# Fitting a nanobody to an archaeal Fido domain

How do you grip a surface that mixes negative charges with oily side chains and exposed backbone? That is the problem at this site on an archaeal Fido domain-containing protein. A binder must cover nonpolar patches while supplying partners for the polar groups it takes away from water.

The target sequence is: MRAIGKKEARRMFGRLKERFGRKKQPTASYNRIEEYNRCRSNIMRVHHLVIVASGEEREVGLEDAVISSAAIDGLCDRIMDCPDWFSKTAVAIDYIANFHPFVEGNKRTALQIAIRLLRNGGYELDDDDETYLFIRNVASGMYDREEVEDWLRCNTHISSL

The starting nanobody (VHH) is: QLQLVETGGGLVKPGGSLRLSCVVSGFKISLFSMAWVRQAPGKELEWVSSISGITGNTYYEDSVKGRFTISTDNAKNTLYLQMSSLKPEDTAVYYCARISKSLPGGSFDHWGQGTQVTVSS

Predicted structure:
Amino acid sequence: MRAIGKKEARRMFGRLKERFGRKKQPTASYNRIEEYNRCRSNIMRVHHLVIVASGEEREVGLEDAVISSAAIDGLCDRIMDCPDWFSKTAVAIDYIANFHPFVEGNKRTALQIAIRLLRNGGYELDDDDETYLFIRNVASGMYDREEVEDWLRCNTHISSL
Amino acid sequence: QLQLVETGGGLVKPGGSLRLSCVVSGFKISLFSMAWVRQAPGKELEWVSSISGITGNTYYEDSVKGRFTISTDNAKNTLYLQMSSLKPEDTAVYYCARISKSLPGGSFDHWGQGTQVTVSS
Repeated sequence: MRAIGKKEARRMFGRLKERFGRKKQPTASYNRIEEYNRCRSNIMRVHHLVIVASGEEREVGLEDAVISSAAIDGLCDRIMDCPDWFSKTAVAIDYIANFHPFVEGNKRTALQIAIRLLRNGGYELDDDDETYLFIRNVASGMYDREEVEDWLRCNTHISSL
Repeated sequence: QLQLVETGGGLVKPGGSLRLSCVVSGFKISLFSMAWVRQAPGKELEWVSSISGITGNTYYEDSVKGRFTISTDNAKNTLYLQMSSLKPEDTAVYYCARISKSLPGGSFDHWGQGTQVTVSS
């Protein structure tokens, strides 16, 4: 990508926000139900894309396959209760990686959710081998939530695009 | 409370060896990228070596390759720098630091107090 001014970068982020769910963040008390539904929809959409993009024959038909609908509800409540994008992202990674709300694609979904949540806050998390290994380590129970958040703060940067 | 404490410096003759240690509390070094940096008298800070706690990959400044080895002991939460074939130009205060990618160009967000290494005949 050649050098892009801040104005062009903001237009690109607008498109990304629409795809993930930057559409409506919590802004009013009654809107918590709408926020919740948008959160749930965005999580399910990201998981759908992760499974479809894998191309694995054994994963065909597992898009949107959850172990429990209550697990997705619980995830959304926890994300929405967090005060900032780093704590929201840490909760999402920790929950998805450890509780496996999906039949398949939990770690890949956690990674893609993390990237998109941080982008809502104007931060970029690299989609690289180190980040994926970090997610795997969280799934192995190696870190508590505060450690996950500390890592995120040290391994993200302000979006220049 | 984050704390990084370096030890192991001292006076050594050229060609000698030292092992620096950095005992860390307040965070797990297995989670982060850690570095050794040094400052010779009258000179700017110089990056020496780093290690990713996640991948285990190690990196070295050209002048120390083959002579210095960075490593960790995750059970002791301790970072090491094994220095061999020491030269007078290695004389510096050596600092243990945690790498943060969040600042432009990368930087170090937590530092130790440093340990003096003096290589002199």

All structures and binding effects here are model predictions, and experiments might show something different. Numbering runs sequentially along each chain, with no antibody scheme. Each variant is compared with the template, the best design so far.

## S100W

Is S100W predicted to be the better binder? No, it is predicted to be comparable. In the binder's CDR3 loop, S100 only grazes target C154. Tryptophan reaches target F13, and the pose shifts, bringing binder L103 against target M12 and binder W111 against target K6. The added contacts bring no clear benefit, so serine stays.

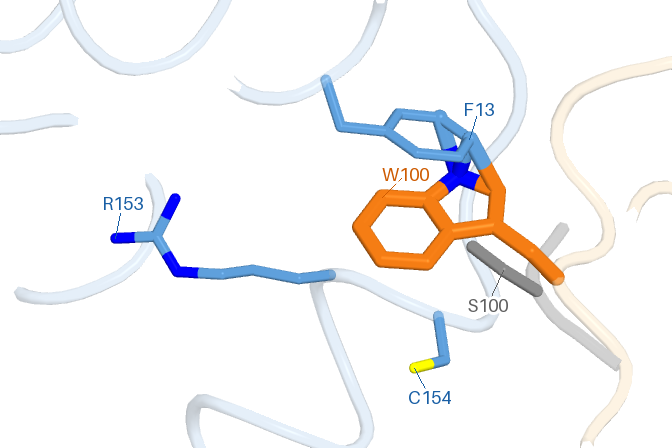
S100W, with the old side chain in gray, the new one in orange, and target F13, R153 and C154 in blue. In every panel, a dashed line is a polar contact in that particular model; some don't hold up in repeat predictions, and the text doesn't count them.

## L31Y + S33G

Is L31Y + S33G a stronger binder? No, it is predicted to be far weaker. In CDR1, L31 nestles among target F134, Y143, E147 and W151, while S33 just brushes target E130. The variant has no reliable pose. Tyrosine may crowd the pocket and glycine may loosen the loop, but their effects cannot be separated.

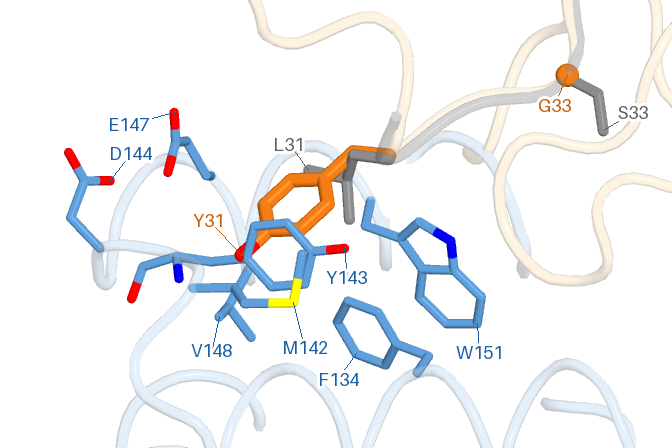
L31Y + S33G laid onto the template's pose, near target F134, Y143, E147 and W151.

## L31V

True or false: L31V changes binding very little? False; predicted binding deteriorates sharply. Besides packing into that largely aromatic pocket, L31 hydrogen-bonds through its backbone to target W151. With valine, no dependable pose emerges. The shorter, beta-branched side chain probably fills the space poorly, suggesting that shape matters as well as oiliness.

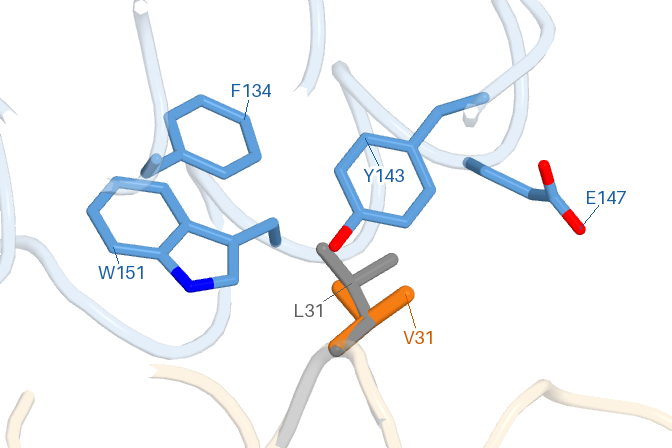
L31V laid onto the template's pose, with target F134, Y143, E147 and W151.

## F108Y

Is F108Y likely to harm binding? No, it is predicted to be neutral. The change adds a hydroxyl to a CDR3 ring, and the pose shifts, but neither residue keeps steady contact with the target. Phenylalanine stays.

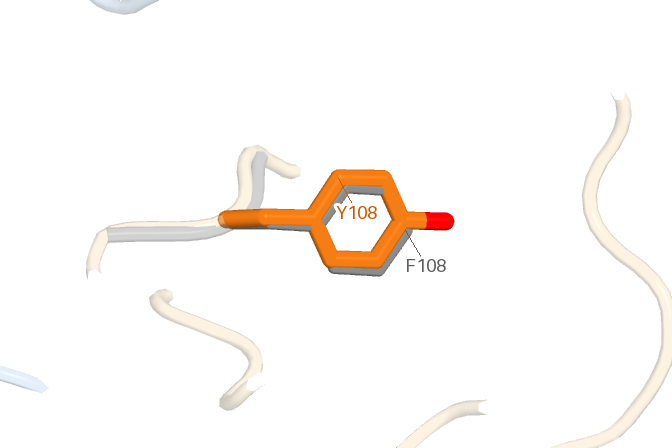
F108Y, with no target residue close enough to draw.

## S52H + S102Y

Does S52H + S102Y raise binding? It doesn't; it greatly lowers predicted binding. S52 in CDR2 hydrogen-bonds to target E130, and S102 in CDR3 to the backbone of target R153 and T156. With both replaced, the binder cannot be placed confidently. Either ring might disrupt a close polar fit, so neither takes the blame alone.

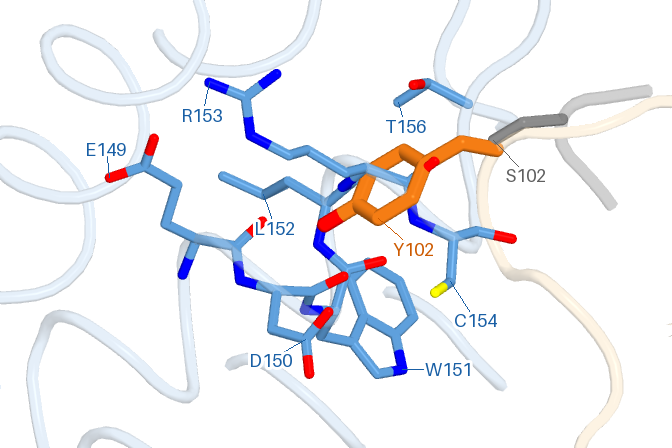
S102Y laid onto the template's pose, near target R153, C154 and T156.

## S102I

Is S102I predicted to be the better binder? Yes, it is. The pose shifts, and serine's hydrogen bonds give way to packing against target L16, Y123, H157 and I158, plus backbone-to-backbone hydrogen bonds with target T156 and I158. Isoleucine plausibly helps by burying nonpolar surface while the main chain satisfies polar partners. This variant becomes the template.

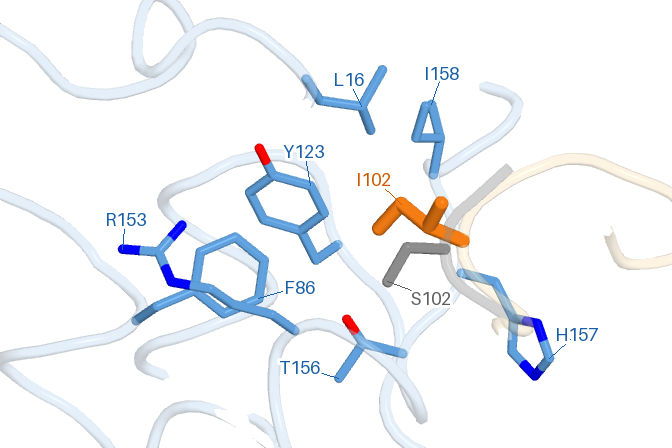
S102I among target L16, Y123, T156, H157 and I158.

## K28S

Is K28S a stronger binder? No, its computed binding is much weaker. K28 in CDR1 lies against target E147, forms a salt bridge with it and hydrogen-bonds to the backbone of target M142. Serine has neither the charge nor the reach, which may explain why no convincing pose remains.

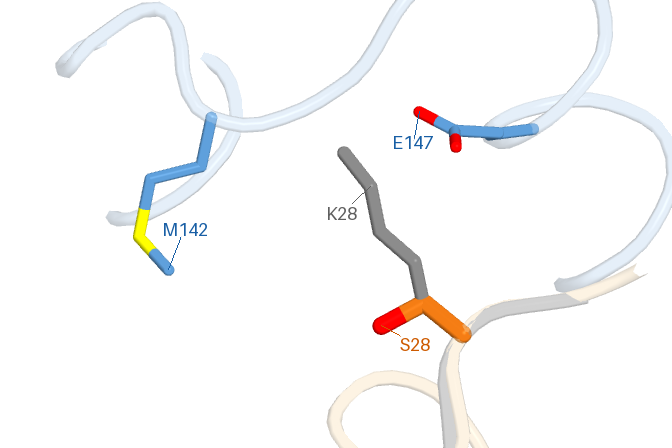
K28S laid onto the template's pose, beside target M142 and E147.

## H110W

True or false: H110W changes binding very little? True, by prediction. H110 in CDR3 has no steady target partner, and even in a shifted pose the larger tryptophan only skims target R19. The position seems peripheral, and histidine stays.

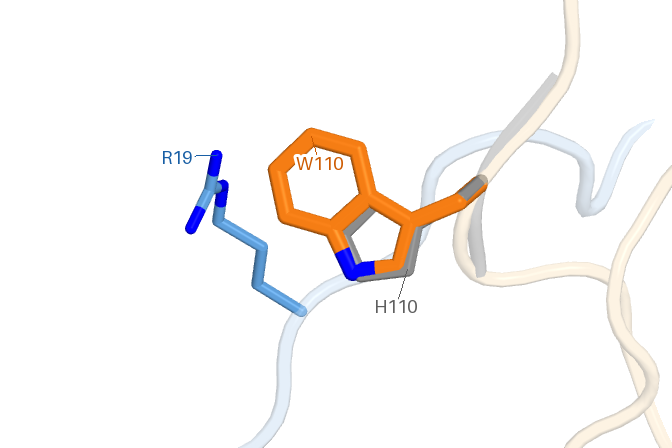
H110W with target R19.

## R98F

Is R98F likely to harm binding? Yes, the expected harm is severe. R98 in CDR3 forms a salt bridge with target D150, whereas the phenylalanine variant finds no trustworthy pose. An uncharged ring would presumably leave that carboxylate without a partner.

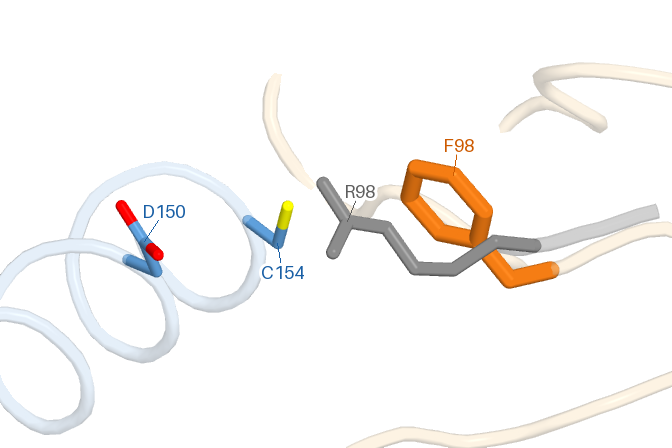
R98F beside target D150 and C154.

## F108Y + D109N

Does F108Y + D109N raise predicted binding? It does, and both CDR3 changes enter the template. The pose shifts, but the contacts explain little. Position 108 still has no steady partner, and 109 goes from brushing target F13 and C154 to brushing only C154.

Removing a negative charge may help at a site with several acidic residues. The neutral result for F108Y alone also points toward D109N, but it comes from an earlier template, so the pair may act together.

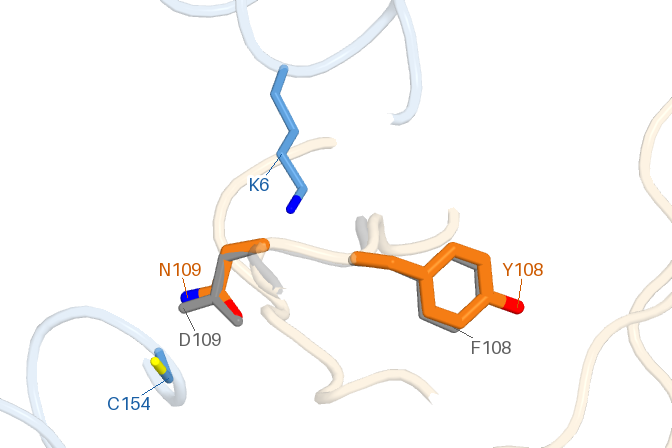
F108Y + D109N with target K6 and C154.

## S100W on the current template

Is S100W predicted to be the better binder here? Yes, and it joins the template. Where serine lightly touches target R153 and C154, tryptophan rests against target A9, F13 and C154 and hydrogen-bonds to the R153 backbone. Binder L103 gains contact with target M12, although binder I102 loses its backbone bond to target T156.

The same change is neutral in the starting design. The intervening changes may position CDR3 so that the indole can use both its broad face and its hydrogen-bond donor.

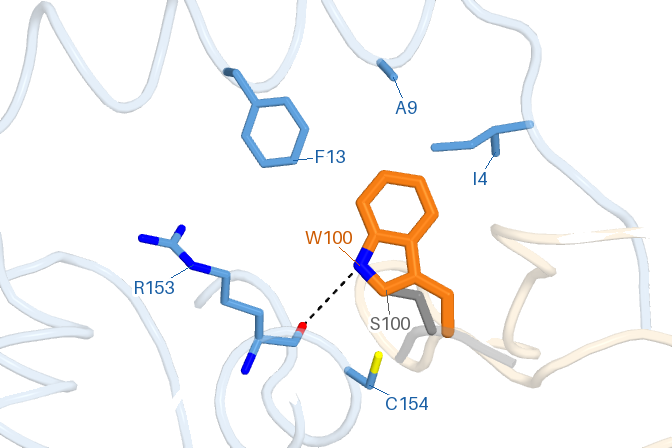
S100W among target A9, F13, R153 and C154.

## I99W

Is I99W a stronger binder? No, it is modelled as weaker. Both side chains lie against target M1, but their CDR3 neighbors rearrange. Binder W100 loses target A9, and both it and I102 pick up target L16. Binder K101 trades its salt bridge to target E130 for one to D126, and loses a hydrogen bond to target N155. The extra bulk seems to disturb the loop without reaching a new partner itself.

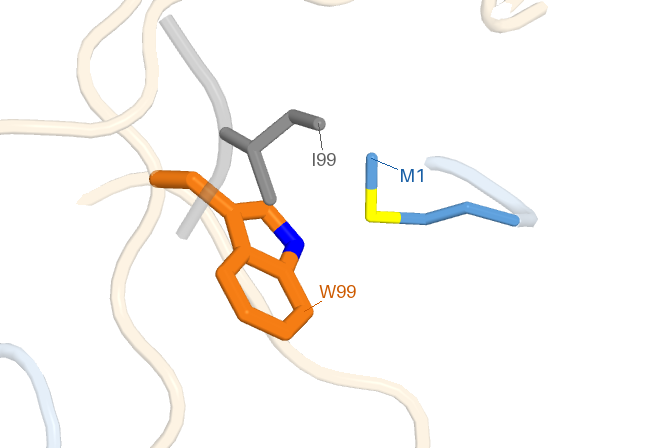
I99W beside target M1.

## N109M

True or false: N109M changes binding very little? False; computed binding deteriorates. Asparagine scarcely meets target C154, while methionine leans on target F13. Binder R98 and I102 gain packing against target C154 and L16 respectively, but binder W100 loses target A9. Methionine may compete with W100 for room around target F13.

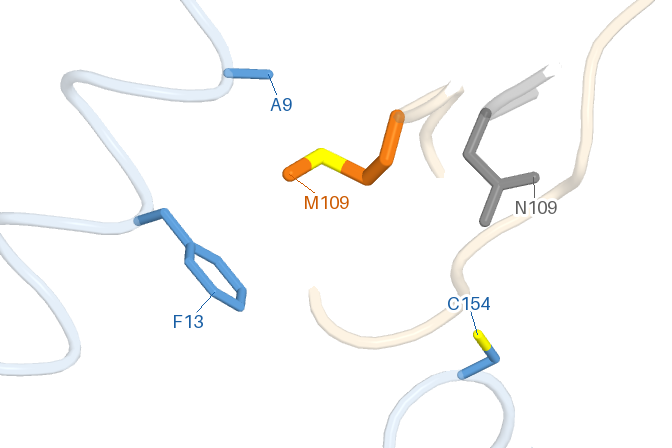
N109M with target A9, F13 and C154.

## L103G

Is L103G likely to harm binding? Yes, it is predicted to. Glycine removes the CDR3 side chain that covers target M12 and makes no lasting contact itself. The pose shifts, binder W100 loses target A9, and binder I102 loses target Y123 and H157. Leucine probably braces the loop as well as supplying a nonpolar contact.

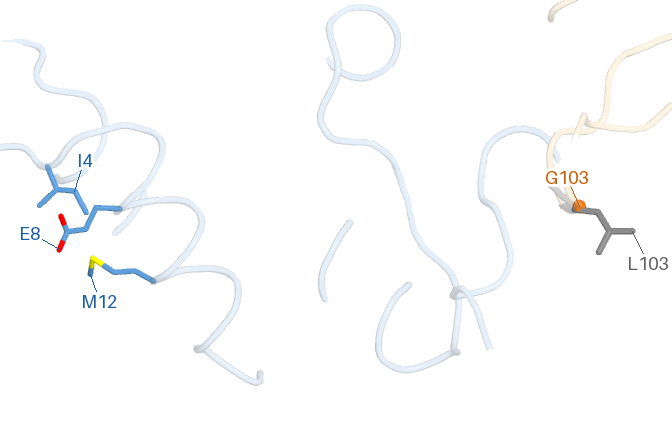
L103G with target I4, E8 and M12.

## I102L

Does I102L raise binding? It doesn't; predicted binding is flat. Leucine keeps the packing against target Y123, H157 and I158 and the backbone bond to I158. It also restores the bond to target T156, while binder W100 loses target A9. Either aliphatic side chain appears to suit this patch, and isoleucine stays.

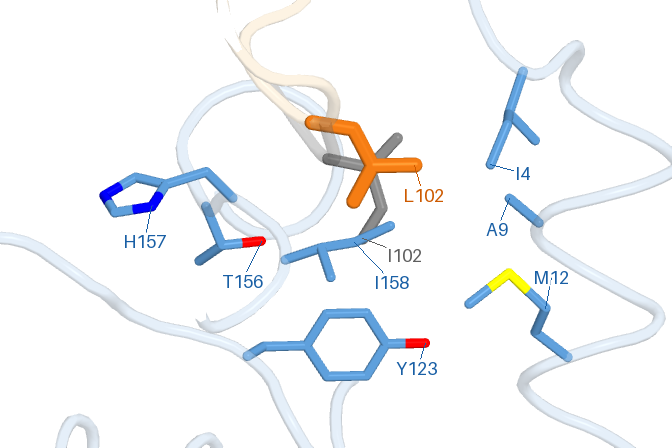
I102L among target Y123, T156, H157 and I158.

## G105S

Is G105S predicted to be the better binder? No, it comes out comparable, so glycine stays. This CDR3 position goes from grazing target M1 to resting against target R2. Binder W100 again loses target A9. Since that loss occurs in both neutral and weaker variants, it cannot by itself explain the weaker ones.

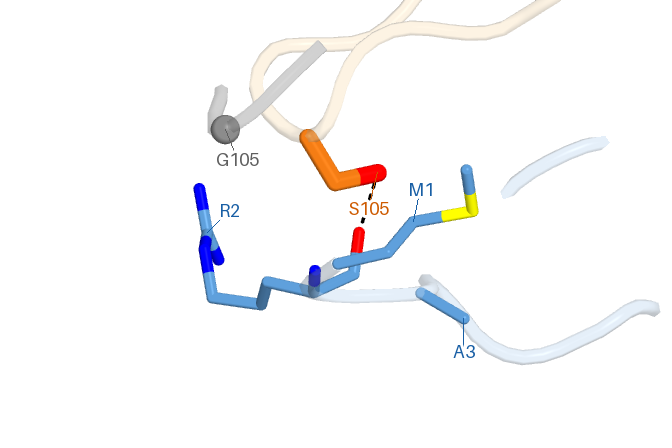
G105S beside target M1, R2 and A3.

## What this target wants

The best design carries S100W + S102I + F108Y + D109N. It is predicted to bind far better than the start, with moderate confidence in the modelled interface.

Its sequence is: QLQLVETGGGLVKPGGSLRLSCVVSGFKISLFSMAWVRQAPGKELEWVSSISGITGNTYYEDSVKGRFTISTDNAKNTLYLQMSSLKPEDTAVYYCARIWKILPGGSYNHWGQGTQVTVSS

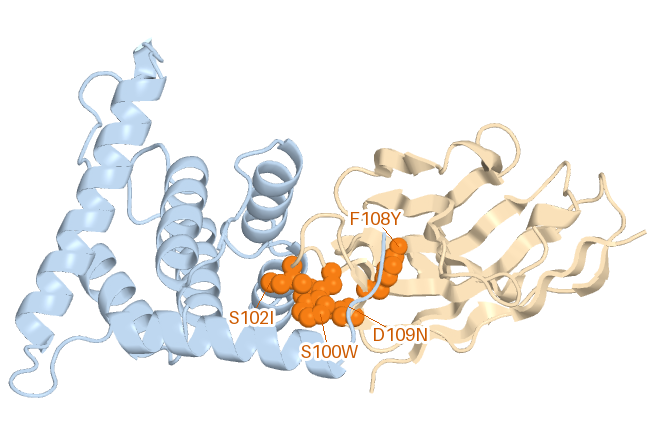
The final complex, with the target in pale blue, the binder in pale orange and the side chains of S100W + S102I + F108Y + D109N as orange spheres.

The predictions favor positive side chains opposite the target's acids: binder K28 at target E147, and binder R98 at target D150. Binder K101 and S52 supply polar partners for target E130, though neither is tested alone. In CDR1, they favor leucine at 31 for the aromatic pocket, with the untested binder residues F32, I54 and T55 adding packing nearby.

In CDR3, they favor isoleucine or leucine at 102, leucine at 103, and the Y108 and N109 pair. In that setting, tryptophan suits position 100, against target F13 and C154. Positions 105 and 110 tolerate the changes tried but gain nothing.

The predictions argue against removing the charges at 28 or 98, shortening the leucines at 31 or 103, and placing tryptophan at 99 or methionine at 109. They also disfavor L31Y + S33G and S52H + S102Y as pairs. Added bulk seems to pay only where the surrounding loop can accommodate it.